The starting design is a helical minibinder of 64 residues that lays its first two helices against a bacterial phosphatase. Every structure and outcome here comes from prediction, and nothing has been measured.

Target sequence: MRATLKTAAGYLSTLVTRYTPLDLSRPSLEGIFNVLPITNSILTSGQPTEAQLQCVRDAGYRHVINLAPHGIENALPDERASLEALGIQYTHIPVDFKNPTEAHFAQFCETLQGLGDTKVLVHCAANMRVSAFMFRYRRDVLDEPAERLLDDLHSIWEPFGVWKKFIATPPPDPEAQA

Starting design: MSESERYRKIVPIIDSLLRLVFQSLRDDESSEENQERLAIIIESPDDYFRSFDDDDRDDRDRDR

Computed backbone of the complex, before any changes:
């Protein structure tokens, strides 16, 4: 209940801010829709507003990974241009909500590993794609215990359909590649 | 998608979200079903609205 109501209200706020003169967002990292810190260098969220992207820059973030297609309803008009004006590098991995792929997950993992300690914001529309991708990254690359990961994932949503399968996919067997 | 198409698309989305919020406040039935409906409204709105339209479109039956 709490997560559903919070996400519905937050998403409505992103649409009102995007499509009307009213700005319902708080200009802070904590105010970004469905924000969830993961590590000292990795922040996750739903779609930030233009004003919130300025806050992201001011907090020392220099890279943004967006997993949402640019055609979704709460997307900014031109996020790449907004980020370039802020001096923030932009990686776009357009994950179709109906079809997350292993190729997109591999690109996500390569991008994150290549950033080292660079502060990165990882976002999509509502943090649903991102929380699922981050769950597998933390399990497979950071080797974190699953119980802690499930609490973070379920604070955003409970994956269903193709996302249940995506979450359940084990890491590749490194012995088979050797 | 043009900005005009976006404006037209968000109206039924906002309506559905408001109805879901009111239903959640009244019933306190925070079922997995409500969470799935919300996710589909946000992430696959065309599919959400298509499920209603399929029932109605059988009556019109002139496309395809």
């Amino acid at each position: 209940m709490r997560a559903t109501l919070k996400t519905a209200a937050g998403y409505l706020s992103t649409l009102v801010t995007r499509y009307t003169p009213l700005d319902l967002s708080r200009p802070s990292l904590e105010g970004i829709f469905n924000v969830l810190p993961i590590t000292n260098s990795i922040l996750t969220s739903g779609q930030p507003t233009e004003a919130q992207l300025q806050c992201v820059r001011d907090a020392g973030y220099r890279h943004v990974i967006n997993l949402a297609p640019h055609g979704i309803e709460n997307a900014l008009p031109d996020e790449r241009a907004s980020l370039e004006a802020l001096g923030i590098q932009y990686t776009h991995i357009p994950v179709d909500f109906k079809n997350p792929t292993e190729a997109h997950f591999a690109q996500f993992c390569e991008t994150l590993q290549g950033l080292g300690d660079t502060k990165v914001l990882v976002h999509c529309a509502a943090n649903m794609r991102v929380s699922a991708f981050m769950f597998r990254y933390r399990r497979d690359v950071l080797d974190e215990p699953a119980e802690r990961l499930l609490d973070d994932l379920h604070s955003i949503w409970e994956p269903f359909g193709v996302w249940k399968k995506f979450i359940a996919t084990p890491p590749p067997d490194p012995e088979a590649q050797a | 998608m043009s900005e005009s198409e976006r404006y037209r698309k968000i109206v039924p989305i906002i309506d559905s979200l408001l109805r879901l919020v009111f239903q959640s406040l009244r019933d306190d039935e925070s079922s997995e079903e409500n969470q799935e409906r919300l996710a589909i409204i946000i992430e696959s709105p065309d599919d959400y609205f298509r499920s209603f339209d399929d029932d109605d479109r059988d009556d019109r039956d002139r496309d395809r």

Binder helix 1 runs I10, I14, L17, V21 and L25 along a largely hydrophobic target stretch formed by L5, Y11, L12 and Y19. In helix 2, L38 rests on target T4, T7 and A8, I42 on target Y11 and A126, and A39 on target M128, W157 and F160. Binder E3, E43 and D47 form salt bridges with target R18, R129 and K98, respectively. This design is the first template, and any variant that ranks better takes over that role.

The first variant carries I10L and D28L, and it ranks far worse. Leucine at position 10 keeps target Y19 and trades target E73 for L15, while loop position 28 has no lasting contact before or after. Binder L38 loses target T7 and A8 to I42, suggesting that helix 2 shifts. Either the new shape at position 10 or a greasy side chain in the loop could be responsible.

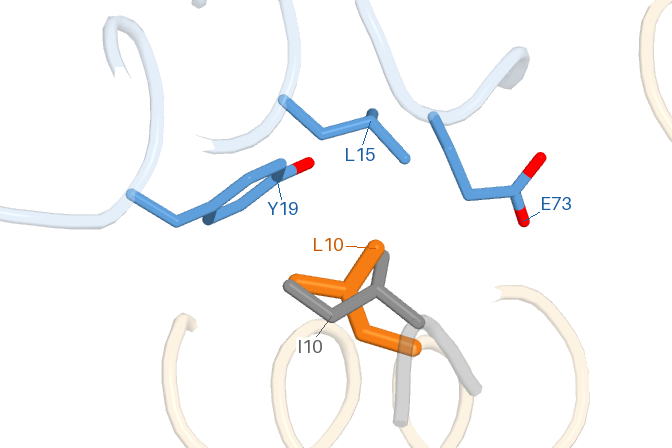
Binder mutation I10L, with the old side chain in gray, the new one in orange, and target L15, Y19 and E73 in blue. Throughout, dashed lines are the polar contacts of just the one model drawn; the text follows the consensus of the predictions, so the two can differ.

I10V with I40Q outperforms the template in silico. The smaller valine sits against target L15 and Y19, and glutamine at position 40 lets go of target F160. Binder Y7 loses a hydrogen bond, but I14, L18 and V21 gain packing on target L15, L12 and A8, respectively. Leucine reaches the same partners as valine, so any advantage at position 10 may lie in compactness that lets helix 1 settle. The two mutations cannot be judged separately, and both enter the template.

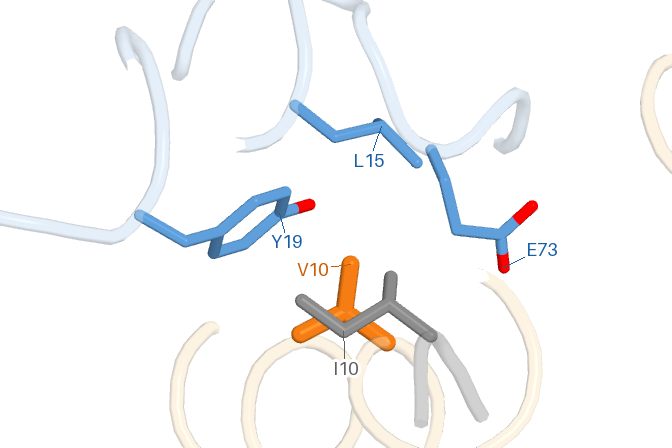
Binder mutation I10V beside target L15, Y19 and E73.

The pair Y7R and S24L is predicted to be beneficial. At one end of helix 1, arginine replaces the tyrosine's packing on target Y19 with a hydrogen bond to that residue's backbone. At the other, leucine reaches target T4 and L5 where serine has no stable partner, plausibly lengthening the hydrophobic face. Binder E32 also picks up target F160, and Q35 picks up target T4. Both mutations are carried forward alongside I10V and I40Q.

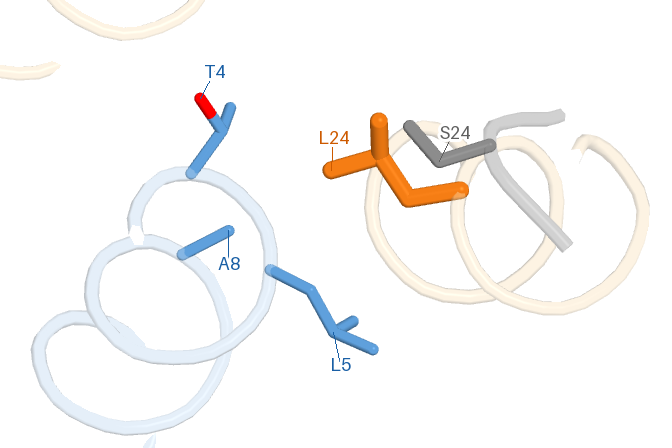
Binder mutation S24L beside target T4, L5 and A8.

With S31A and Q35E, the design ranks worse than the new template. Loop position 31 stays off the target. Glutamate at position 35, in helix 2, keeps the hydrogen bond to the backbone of target E158 and adds one to target T4, but lacks the glutamine's packing on target E158 and F160. The cost could come from that loss or from a change in the loop's preferred shape.

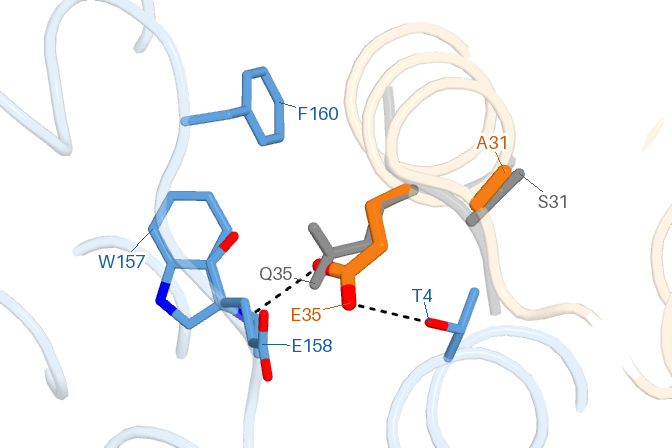
Binder mutations Q35E and S31A, with target T4, W157, E158 and F160.

Combining S4P with Q35E is predicted to be neutral. Position 4, near the start of helix 1, does not engage the target in either form, and E35 retains only the hydrogen bond to the backbone of target E158. Reduced packing at position 35 therefore seems tolerable, which casts some suspicion on S31A in the previous variant.

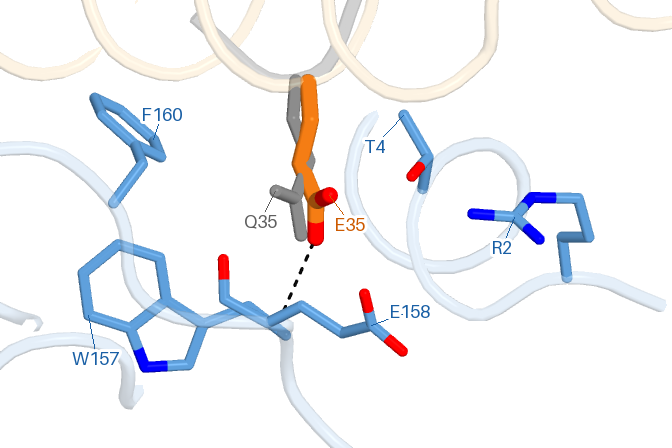
Binder mutation Q35E among target R2, T4, W157, E158 and F160.

A variant with E3V and L24V underperforms in silico. Valine at position 3 gives up the salt bridge to target R18. At position 24, it only grazes target M1 and L5, whereas leucine lies against target T4 and L5. Both ends of helix 1 lose a contact, and either loss could matter.

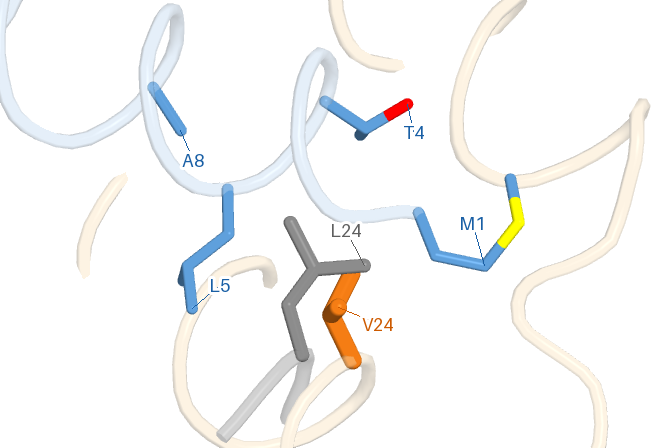
Binder mutation L24V near target M1, T4, L5 and A8.

V10F and E43Y together are predicted to be strongly deleterious. The binder can no longer be placed reliably, so its new contacts are unknown. In the template, V10 fits against target L15 and Y19, while E43 touches target F97 and pairs with target R129. Phenylalanine may crowd the first site, and tyrosine removes the charge that suits the second.

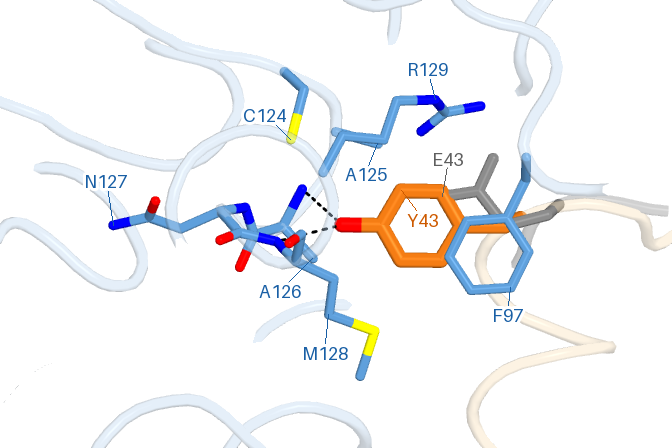
Binder mutation E43Y with target F97, A126, M128, R129 and their neighbors.

Q35K plus I42N ranks far worse, and the modelled complex is too uncertain to interpret. The template's I42 leans on target Y11, a contact that a small polar amide would probably serve poorly. Lysine may also disturb the hydrogen bond from position 35 to the backbone of target E158.

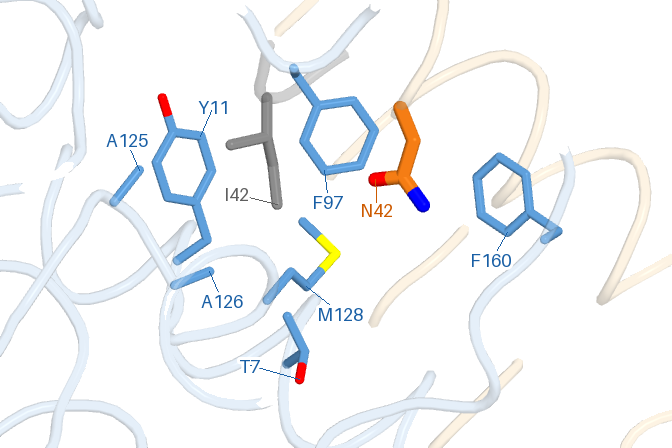
Binder mutation I42N, laid onto the template's pose, with target residues including Y11, F97, A126 and M128.

Introducing L17Y and E32F makes the design underperform by a wide margin in silico. No dependable binding arrangement emerges. Binder L17 normally meets target Y11 and L12 in the middle of the hydrophobic face, where tyrosine may be too bulky. The change at E32, which lies against target F160, could also contribute.

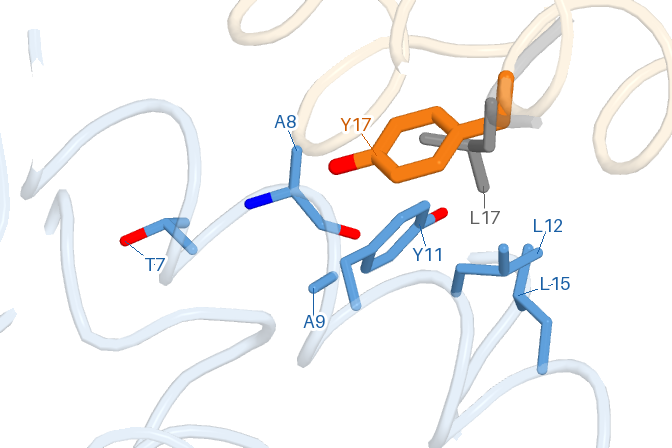
Binder mutation L17Y facing target T7, A8, A9, Y11, L12 and L15.

K9N with Q35I is predicted to be deleterious. Asparagine at position 9 merely brushes target E73, with which lysine forms a salt bridge. Isoleucine at position 35 contacts target R2 and T4, but its side chain cannot hydrogen-bond to the backbone of target E158. A new salt bridge from binder E32 to target R2 apparently does not make up for these polar losses.

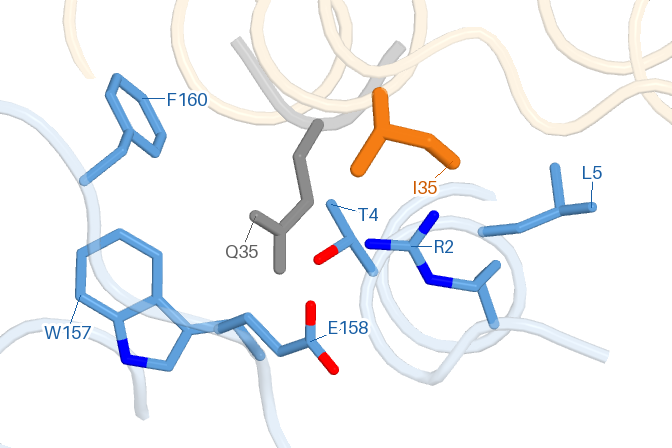
Binder mutation Q35I among target R2, T4, L5, W157, E158 and F160.

The combination of Q35E and E43K ranks far worse and yields no trustworthy placement. Since Q35E is tolerated alongside S4P, E43K is the likelier cause. It would put a positive charge next to target R129, where the template has a salt bridge.

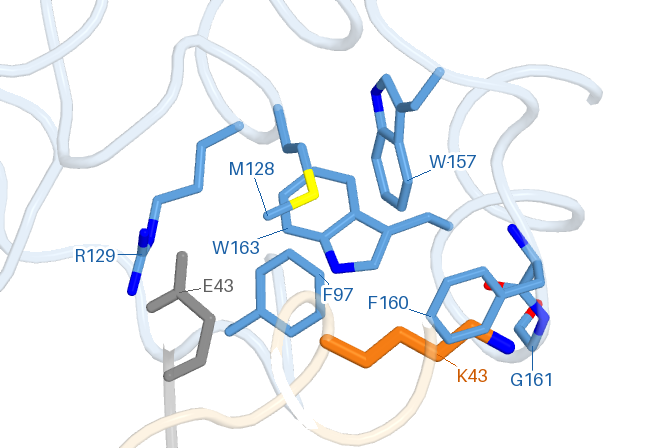
Binder mutation E43K, laid onto the template's pose, with target residues including F97, M128 and R129.

L38A and P45A are predicted to be highly deleterious as a pair. Where the binder sits becomes unclear. Alanine removes most of the side chain that covers target T4, T7 and A8 from position 38. Binder P45 only skims target E73, but it may shape the turn into helix 3, so both packing and fold could suffer.

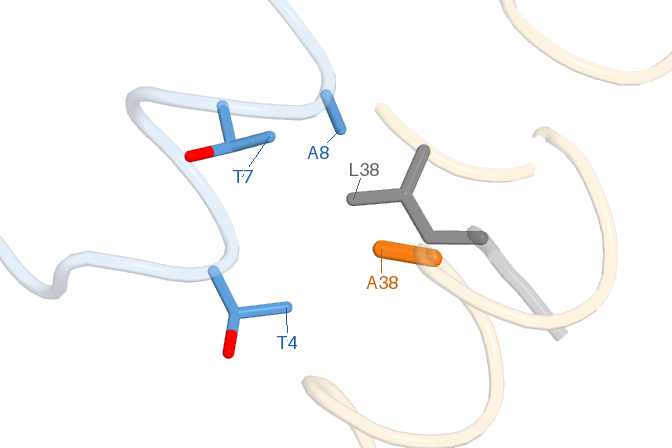
Binder mutation L38A opposite target T4, T7 and A8.

With V10T and L24Q, the variant underperforms the template in silico. Both positions keep their partners: target L15 and Y19 for T10, and target T4 and L5 for Q24. Polar groups now face largely nonpolar surface, probably shedding water for little return. Binder R7 also loses its hydrogen bond to target Y19, and E32 and Q35 lose some packing.

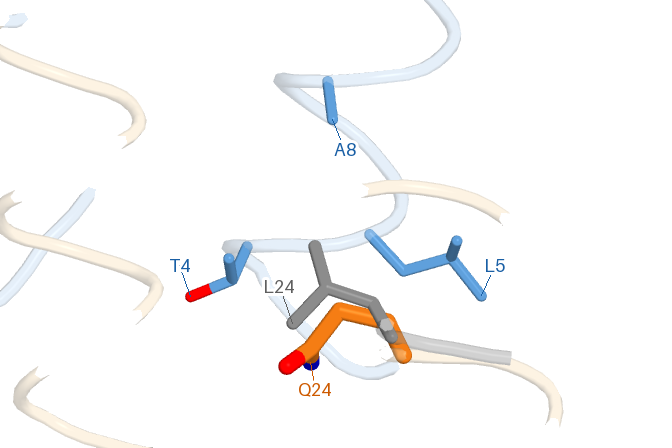
Binder mutation L24Q beside target T4, L5 and A8.

Pairing Q35R with E43K ranks far worse, leaving the binder's position unresolved. Lysine again replaces the glutamate that pairs with target R129, so charge repulsion is a plausible cause. The long arginine may also fit poorly where Q35 meets target T4, E158 and F160.

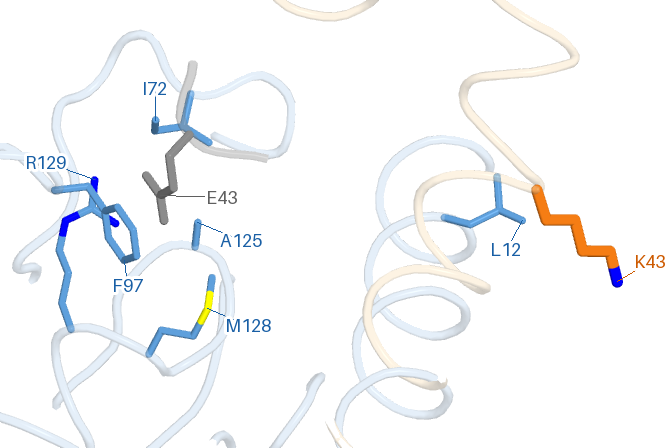
Binder mutation E43K, laid onto the template's pose, with target residues including F97, A125, M128 and R129.

R7K and E32D leave the ranking about the same. Both preserve charge, but lysine drops the hydrogen bond to the backbone of target Y19, and the shorter aspartate no longer holds contact with target F160. Those contacts appear dispensable in this setting, and the template stays as it is.

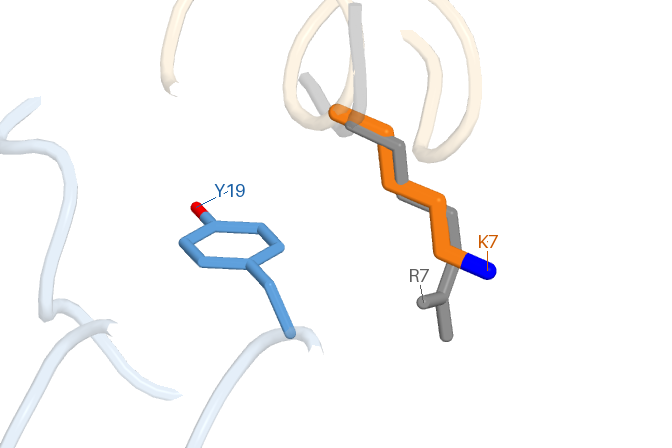
Binder mutation R7K beside target Y19.

R6Y together with L38M is predicted to be deleterious. Tyrosine still lies against target Y19 and removes a like charge near target R18, but it lacks the arginine's hydrogen bonds to target Y19 and the backbone of target H70. Methionine keeps the leucine's partners, target T4, T7 and A8, and adds target M128. The lost hydrogen bonds seem the likelier cost, though the more flexible methionine may play a part.

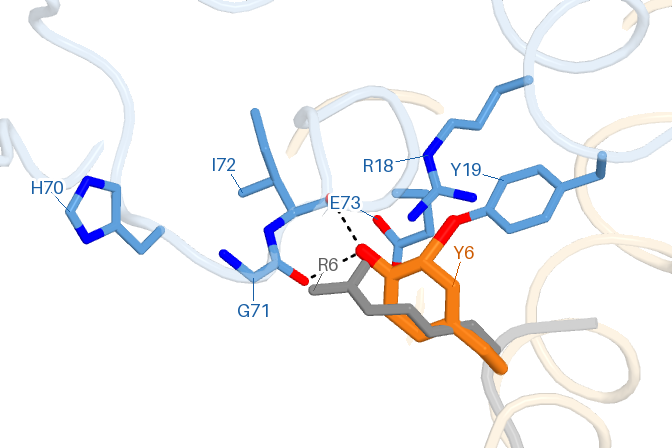
Binder mutation R6Y with target R18, Y19, H70, G71, I72 and E73.

A variant carrying I42R and E43D underperforms severely in silico, and its contacts cannot be read with any certainty. Arginine would bring a long, charged side chain to the spot where isoleucine rests on target Y11. Aspartate keeps the negative charge at position 43 but may be too short to reach target R129.

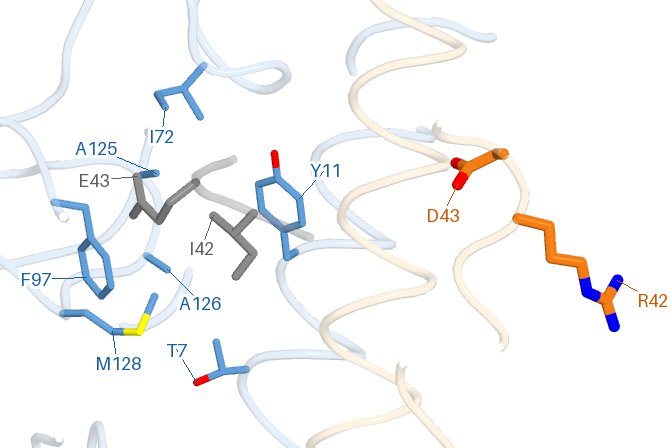
Binder mutations I42R and E43D, laid onto the template's pose, with target residues including Y11, F97, A126 and M128.

R7H with Q35E is predicted to be neutral. Histidine leans on target Y19 in place of the arginine's hydrogen bond to its backbone. Glutamate keeps the bond to the backbone of target E158 and the contact with target F160, and it also hydrogen-bonds to target T4. Both positions again appear to allow some variation.

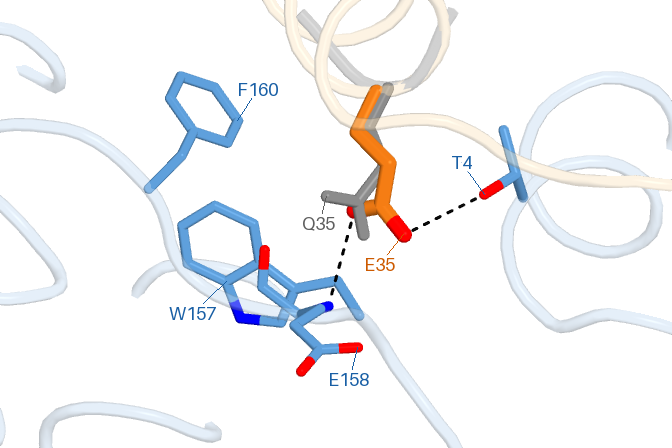
Binder mutation Q35E among target T4, W157, E158 and F160.

The best design overall is the template carrying Y7R, I10V, S24L and I40Q. It ranks better than the starting design, and its interface is predicted with confidence.

Final design: MSESERRRKVVPIIDSLLRLVFQLLRDDESSEENQERLAQIIESPDDYFRSFDDDDRDDRDRDR

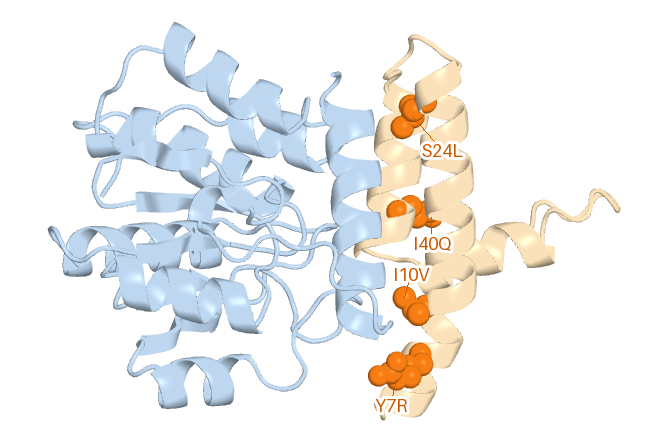
The whole final complex, with the target in pale blue, the binder in pale orange, and the side chains changed by Y7R, I10V, S24L and I40Q as orange spheres.

Against this target, the predictions favor a continuous aliphatic face on binder helix 1, made of V10, I14, L17, L18, V21, L24 and L25, along the target helix that runs from T4 to Y19. A compact nonpolar side chain seems to suit position 10, and one with the reach of leucine suits position 24. On helix 2, they favor hydrophobic L38 over target T4, T7 and A8, and I42 against target Y11. The preferred polar contacts around this core are binder E43 with target R129, E3 with target R18, K9 with target E73, and the hydrogen bonds from R6 to target Y19 and H70. Position 35 appears to accept glutamine or glutamate, both of which reach the backbone of target E158, and there is some latitude at positions 7 and 32.

The predictions disfavor aromatic bulk at binder positions 10 and 17, polar side chains at 10, 24 and 42, shorter ones at 24 and 38, and replacement of E43, particularly by a positive charge. Because every variant changes two residues at once, each of these single-position preferences remains an inference.